Target, the chemotaxis protein CheW from Mesoaciditogaceae: MTVKAPEKPFEILGLIINDREYAVDIEMVELIVETPEIAKVPNSKDFLKGVMNLRGRIVPVVDTKKLTKSSGKESNPNSNIVITRIEDNEVGFLVDSVTEVMWVKPDEFDTTLKIDGSSYVKGVIMKGNRLLSFLDLAKIVKDEIDSNI

Starting antibody Fv: VH: DVQLQESGPSLVKPSQTLSLTCSVTGDSITIGYWSWIRKFPGNRLEYMGYVFYGGKTYYNPSLKSRISITRDTSKNQYYLDLNSVTTEDTATYYCANDNFEYWGQGTLVTVSA VL: DIVLTQSPATLSVTPGNSVSLSCRASQSIDWLFHWYQQKSHESPRLLIKFISDRESGIPSRFSGSGSGTDFTLSINSVETEDFGMYFCQQSETKNPTFGGGTKLEIK

Folding the sequences together gives this model.
């Protein structure tokens, strides 16, 4: 699939994963929670942290560190789960922290540049001196969640 | 769709704290910035600040020592407290989402002895 | 903070005529500049976002233009329902600011 650059400003939720800045499309985000108890799933892939109970629904939790190719950083003990809804799939993404919401202008987003080498980064946001890797949550869900459940 | 509604007293005495509630339906306040804006007599609009996830806030520097914006996610409400008010704080107070696309109806608060 | 200066403060117009409302910024603004309408006893209503993008449901007689520090809201063939206050607003900086407003009134 080819990622197209947005033609208008779009809004993102900033994240920290392994001491690096990432961004996700805020329109896919349903809820942000502090990390609850997560029940492990036997024989699951290493990116699947487990499942959680969200108001009576079972929601898979993805360990974003396993899906990004960032190296060398320790886990943050104050982690959060970003609950997303993507084409009727609820998926939680474990991140170290949530930073801010910001507008990204079209000329601040480069779809040809990828900092961390992950196939799940669809571009880089250049906000002054800050670089944020923009995660393709829809691709993660399609490739890793739908195909493995 | 998203709906916002302000509630609180319409009259506050000088030196007291102005306290307002914004009730939000149609969206969760855990996402995005949830803002307060006021309109003075004479039509000047002033951005007051927001509350964000984890209770993180931003306040207009002109109000920083007097303002507090808090939230209760279980009620899907957020709140404005403005301390030590004077007659210069008489205004219509609005709650709004972070891109100011949705506004509450506004509530006039008069500060008078 | 970016100061937005609107002119004129009051604009009197006969319905059917066209008008332009000016907003000047103290610093350059790229994209994150918007126009609002506020009629009597109503909340502000977003008209134009990102300088020139009409919000859904806004009549085509409204248009926005400008760049840098100079921005214009144009209303072709003003209708009686258009009278009220108009505000420009910027989100380029962390502290959003509004213009002082232009009152559009019947001549």
């Amino acid at each position: 699939m080819t990622v197209k650059a947005p033609e208008k400003p779009f809004e993102i939720l900033g994240l920290i994963i392994n001491d690096r800045e990432y961004a996700v499309d805020i329109e896919m985000v349903e809820l942000i929670v502090e990390t609850p108890e997560i029940a492990k799933v036997p024989n699951s892939k290493d990116f699947l942290k487990g499942v959680m109970n969200l108001r009576g629904r079972i929601v898979p939790v993805v360990d974003t560190k396993k899906l990004t190719k960032s190296s060398g950083k320790e886990s943050n003990p104050n982690s959060n789960i970003v609950i997303t809804r993507i084409e009727d799939n609820e998926v939680g993404f474990l991140v170290d922290s949530v930073t801010e919401v910001m507008w990204v202008k079209p000329d601040e987003f480069d779809t040809t540049l990828k900092i961390d080498g992950s196939s799940y980064v669809k571009g880089v946001i250049m906000k002054g001196n800050r670089l944020l890797s923009f995660l393709d949550l829809a691709k993660i869900v399609k490739d890793e969640i739908d195909s493995n459940i | 769709d998203v709906q916002l509604q302000e509630s609180g007293p319409s009259l506050v005495k000088p030196s007291q704290t102005l306290s307002l509630t914004c009730s939000v339906t149609g969206d969760s306040i855990t996402i995005g910035y949830w803002s307060w804006i006021r309109k003075f007599p004479g039509n000047r609009l002033e951005y007051m600040g927001y509350v964000f996830y984890g209770g993180k806030t931003y306040y207009n520097p002109s109000l920083k020592s007097r303002i507090s914006i808090t939230r209760d996610t279980s009620k899907n409400q957020y709140y404005l407290d403005l301390n030590s008010v004077t007659t210069e704080d008489t205004a219509t107070y609005y709650c709004a989402n972070d891109n100011f696309e949705y506004w509450g109806q506004g509530t006039l608060v008069t500060v008078s002895a | 903070d970016i100061v937005l200066t609107q002119s004129p403060a009051t604009l009197s117009v006969t319905p059917g005529n066209s008008v332009s409302l000016s907003c000047r910024a103290s610093q350059s603004i790229d994209w994150l500049f918007h126009w609002y309408q506020q009629k009597s006893h109503e909340s502000p209503r977003l008209l134009i976002k990102f300088i020139s993008d009409r919000e859904s449901g806004i009549p085509s007689r409204f248009s926005g233009s400008g760049s840098g520090t100079d921005f214009t809201l144009s209303i072709n063939s003003v209708e009686t329902e258009d009278f009220g206050m108009y505000f420009c607003q910027q989100s380029e900086t962390k502290n959003p600011t509004f213009g002082g407003g232009t009152k559009l009134e019947i001549k």

The site consists mostly of target strands around E11, E30 to E34 and V98 to W103, with the neighbouring K8, P9 and K105 in loops. Antibody residues are marked heavy or light and numbered sequentially along each chain; all others belong to the target. Every structure and binding outcome here comes from computation, not experiment.

## Light D30Q

Light D30, in CDR-L1, hydrogen-bonds through its backbone to K105 and lies near the like-charged D107. Would we expect D30Q to bind less well than the starting design?

Prediction: Yes, much less well. The mutant cannot be placed reliably on the target. Removing a possible repulsion is not enough; perhaps aspartate supports the loop's shape or favours the positive K105.

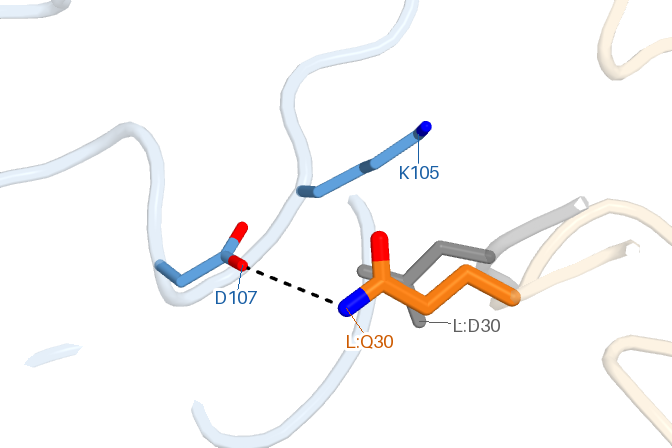
Light D30Q beside K105 and D107, with the old side chain gray, the new one orange and target residues blue. The close-ups each come from a single predicted structure, whose polar contacts are dashed; some don't hold up in repeat predictions, and the text doesn't count them.

## Heavy Y33V

Heavy Y33, in CDR-H1, rests against V101 and hydrogen-bonds to its backbone. Would Y33V be worth keeping?

Prediction: Not especially; binding barely changes, so tyrosine stays. Valine loses the hydrogen bond but still touches V101, suggesting that nonpolar contact suffices here.

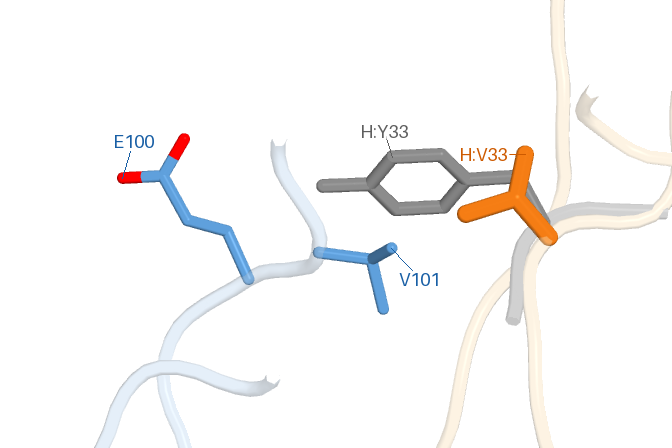
Heavy Y33V with E100 and V101.

## Light E92F

Light E92, in CDR-L3, forms a salt bridge with K105. Would E92F make binding worse or better?

Prediction: Far worse, and no dependable bound arrangement emerges. Phenylalanine is bulky and uncharged, so it probably deprives K105 of an important partner.

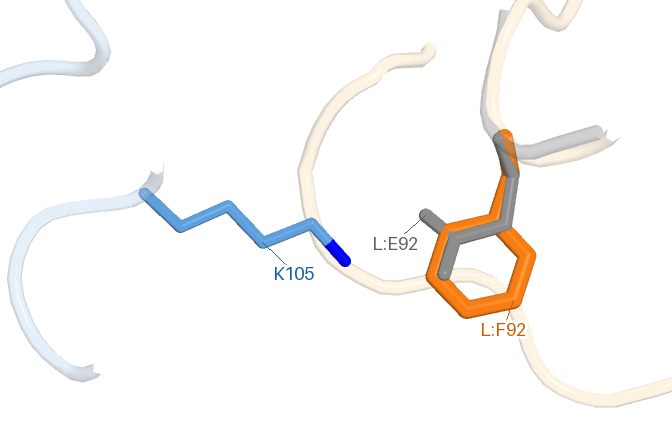
Light E92F near K105, with the mutant laid onto the earlier design's pose.

## Light E55M

Light E55, in CDR-L2, has no lasting contact with the target. Does E55M impair binding?

Prediction: No, it improves binding, and this mutant becomes the working design. Methionine makes no lasting contact either, so the contacts do not explain the gain. Shedding a negative charge might help indirectly.

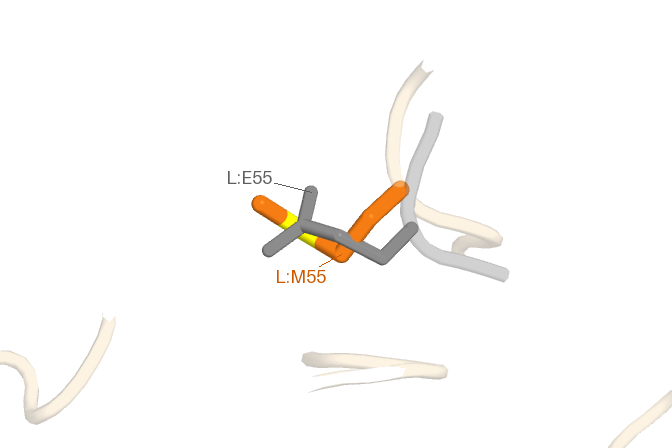
Light E55M, with no target residue close enough to draw.

## Light N95P

Light N95, in CDR-L3, makes no consistent target contact. Should we anticipate weaker binding from N95P than from the working design?

Prediction: Yes, weaker, so asparagine stays. Proline also stays clear of the target, while light D30 gains a salt bridge with K105. That does not account for a loss; proline may restrict the loop unfavourably.

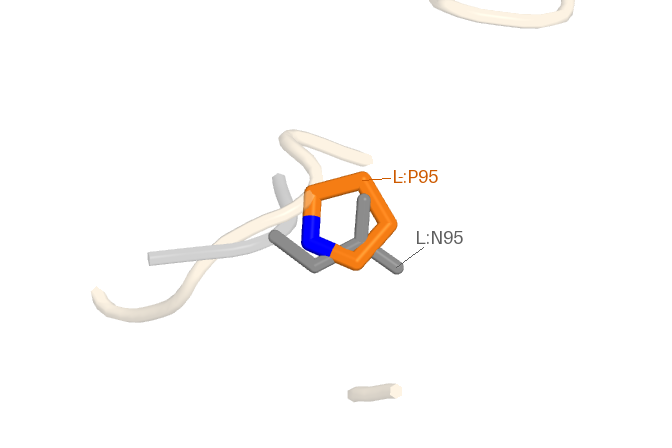
Light N95P, with no target residue within drawing range.

## Heavy D98H

Heavy D98, in CDR-H3, sits close to E11, another negative residue. If we adopted D98H, would it be worth keeping?

Prediction: Yes, binding improves, and the edit joins light E55M in the working design. Histidine hydrogen-bonds to E11 and lies against it, apparently turning a repulsion into a close, favourable fit.

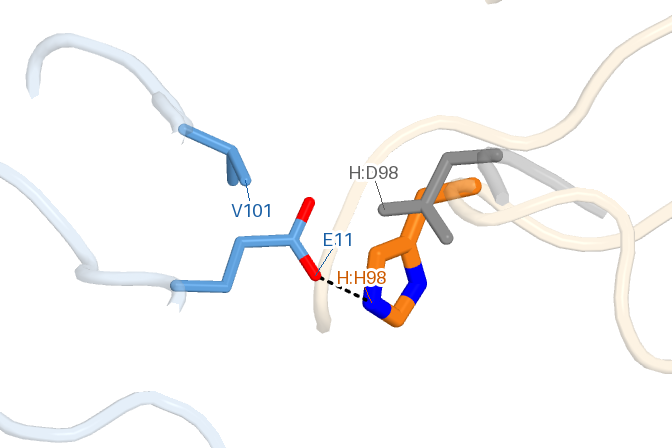
Heavy D98H with E11 and V101.

## Light D30G

Light D30 still makes its backbone hydrogen bond to K105, near D107. Would D30G help or hurt?

Prediction: It hurts binding badly and is dropped. Glycine holds no steady target contact, and light L32 loses touch with K105. Since glutamine also fares poorly, aspartate's particular length and charge may keep this loop in position.

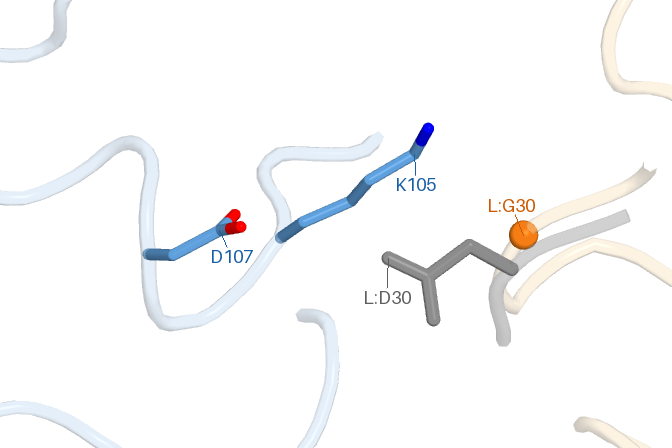
Light D30G beside K105 and D107.

## Heavy K56R

Heavy K56, in CDR-H2, hydrogen-bonds to the backbone of V98. Does K56R weaken binding?

Prediction: No, binding is about the same, and lysine stays. Arginine reaches the backbone of both V98 and T99. Either long, positive donor seems adequate for this strand.

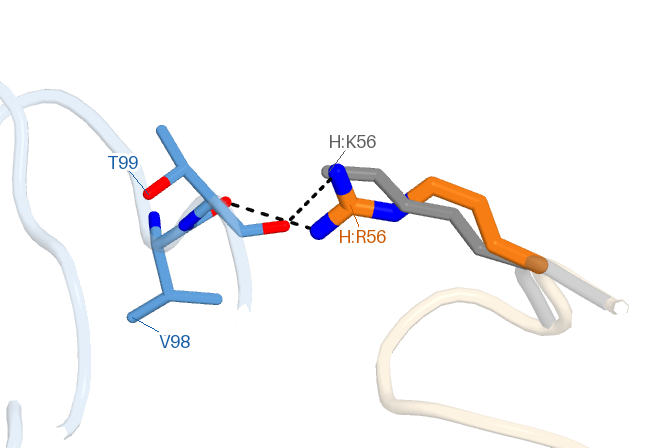
Heavy K56R with V98 and T99.

## Heavy Y53F

Heavy Y53, in CDR-H2, lies against I32 and N80 and hydrogen-bonds to N80 and the E34 backbone. Would we expect Y53F to bind less well?

Prediction: No, comparably, so the working design is unchanged. Phenylalanine gives up both hydrogen bonds but touches I32, V33 and N80. The ring probably matters more than the hydroxyl.

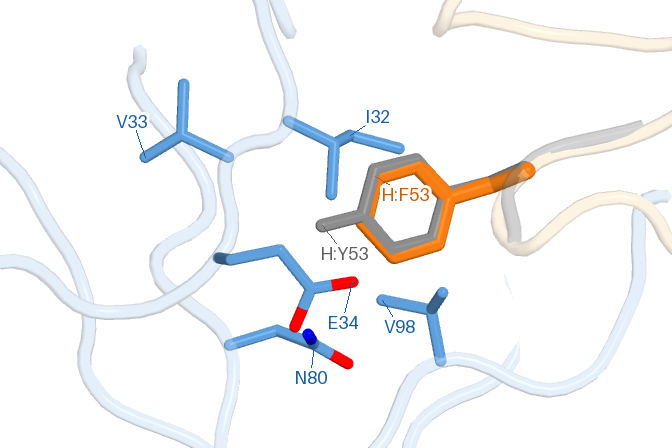
Heavy Y53F among I32, V33, E34, N80 and V98.

## Heavy F52K

Heavy F52, in CDR-H2, covers the strand from V98 to V101. Is F52K an edit to keep?

Prediction: No, binding declines sharply. Lysine forms a salt bridge with E100 but loses the broad packing. Elsewhere, heavy Y53 loses its bond to E34, light L32 leaves K105, and light D30 trades its backbone bond to K105 for packing and a salt bridge. Heavy I31 gains contact with I32. The new charge pairs seem a poor substitute for the ring.

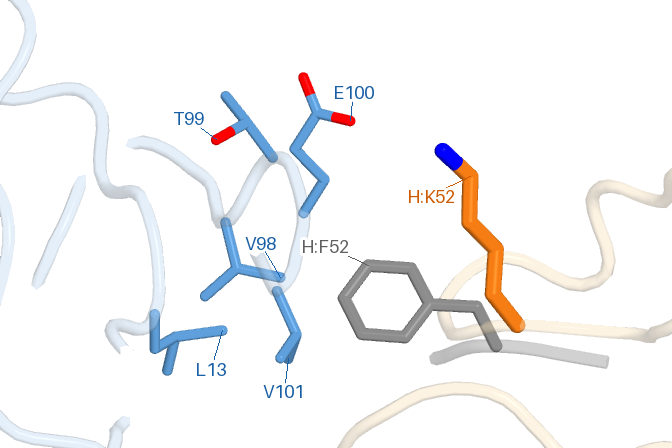
Heavy F52K with L13 and V98 to V101.

## Light F50K

Light F50, in CDR-L2, nestles against P9 and W103. Would F50K make the antibody a worse binder or a better one?

Prediction: Much worse, with no convincing placement on the target. Proline and tryptophan offer nonpolar rings, which likely suit phenylalanine far better than a flexible, charged chain.

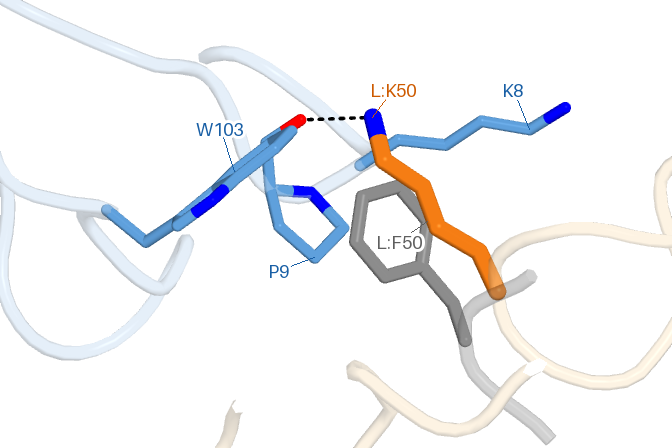
Light F50K with K8, P9 and W103.

## Heavy H98N

Heavy H98 both hydrogen-bonds to E11 and presses against it. Does H98N impair binding?

Prediction: Yes, severely, so histidine stays. Asparagine keeps the hydrogen bond but loses the packing. Heavy T30 also loses a bond to the I32 backbone, while heavy I31 gains contact with I32. With neither aspartate nor asparagine matching histidine, the ring's fit probably counts alongside the hydrogen bond.

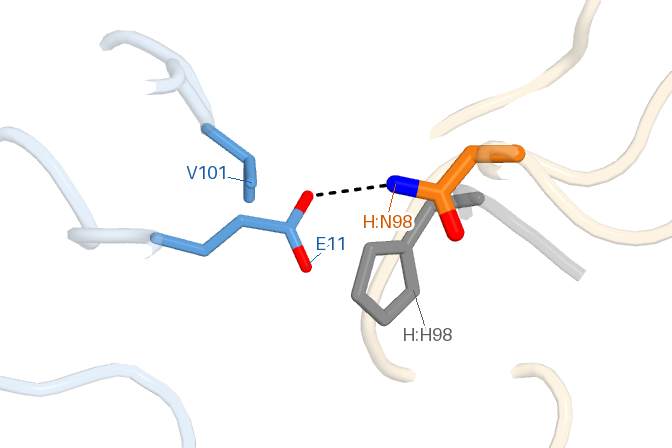
Heavy H98N with E11 and V101.

## Light F50Y

Light F50 still rests on P9 and W103, and F50Y adds just a hydroxyl. Should we anticipate weaker binding?

Prediction: Yes, far weaker, and the bound arrangement becomes uncertain. Together with lysine, this suggests a snug, nonpolar spot with little tolerance for a polar tip.

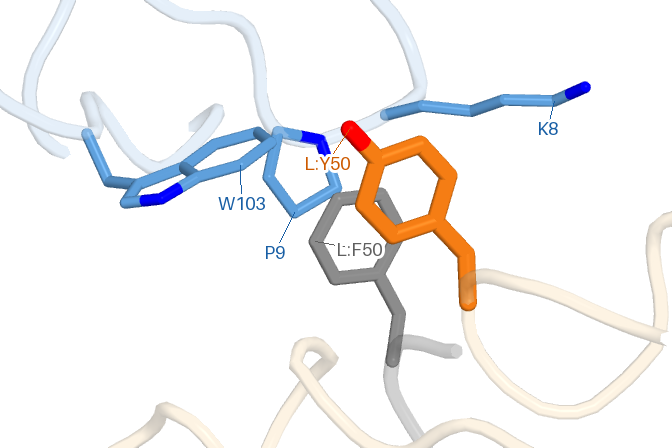
Light F50Y with K8, P9 and W103.

## Heavy F52I

Heavy F52 continues to span V98 to V101. Would F52I be worth adopting?

Prediction: No, binding declines. Isoleucine only grazes T99. Being nonpolar is apparently insufficient: like lysine, it lacks the flat surface that covers this strand.

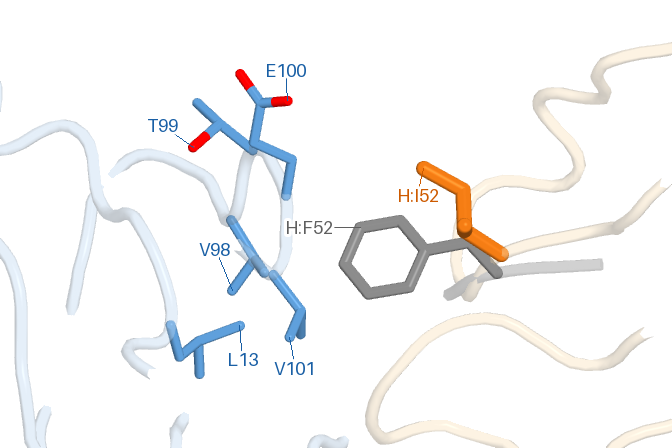
Heavy F52I with L13 and V98 to V101.

## Heavy I31V

Heavy I31, in CDR-H1, fits against I26, V29, E30 and L31. Would I31V make binding worse or better?

Prediction: Better, and the edit enters the working design. Valine keeps I26, V29 and L31 and exchanges E30 for I32, while light F50 gains contact with K8. The smaller side chain may settle more comfortably into this hydrophobic patch.

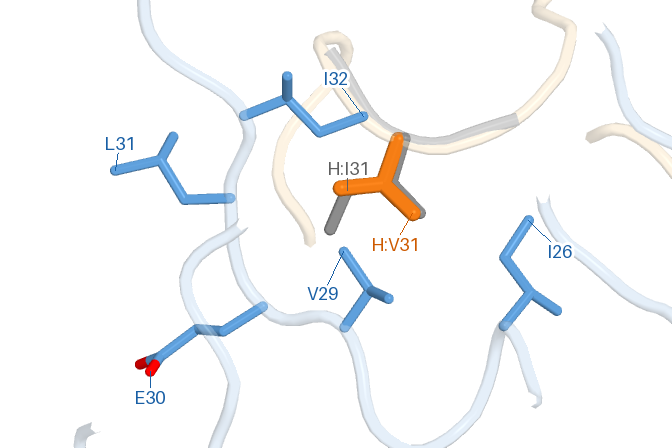
Heavy I31V among I26, V29, E30, L31 and I32.

## What the target wants

The best design carries light E55M, heavy D98H and heavy I31V. It is predicted to bind far better than the start, with a confidently modelled interface.

Final sequence: VH: DVQLQESGPSLVKPSQTLSLTCSVTGDSITVGYWSWIRKFPGNRLEYMGYVFYGGKTYYNPSLKSRISITRDTSKNQYYLDLNSVTTEDTATYYCANHNFEYWGQGTLVTVSA VL: DIVLTQSPATLSVTPGNSVSLSCRASQSIDWLFHWYQQKSHESPRLLIKFISDRMSGIPSRFSGSGSGTDFTLSINSVETEDFGMYFCQQSETKNPTFGGGTKLEIK

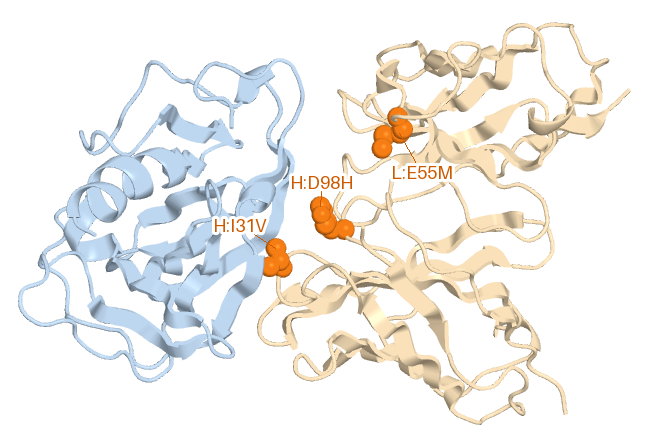
The final complex, with the target pale blue, the antibody pale orange and side chains that differ from the start as orange spheres.

On the heavy chain, the predictions favour a compact valine at 31 for the hydrophobic patch, phenylalanine at 52 across V98 to V101, and histidine at 98 against E11. There is more freedom at heavy 33 (tyrosine or valine), 53 (tyrosine or phenylalanine) and 56 (lysine or arginine).

On the light chain, they favour phenylalanine at 50 against P9 and W103, with aspartate at 30 and glutamate at 92 around K105. Light W31 and L32 also line this region but are untested. Away from direct contact, methionine is preferred to glutamate at light 55, and asparagine to proline at light 95.

The predictions argue against adding polarity at light 50, removing the acids near K105, placing an acid beside E11, or giving up the rings at heavy 52 and 98, even when the replacement offers a salt bridge or hydrogen bond.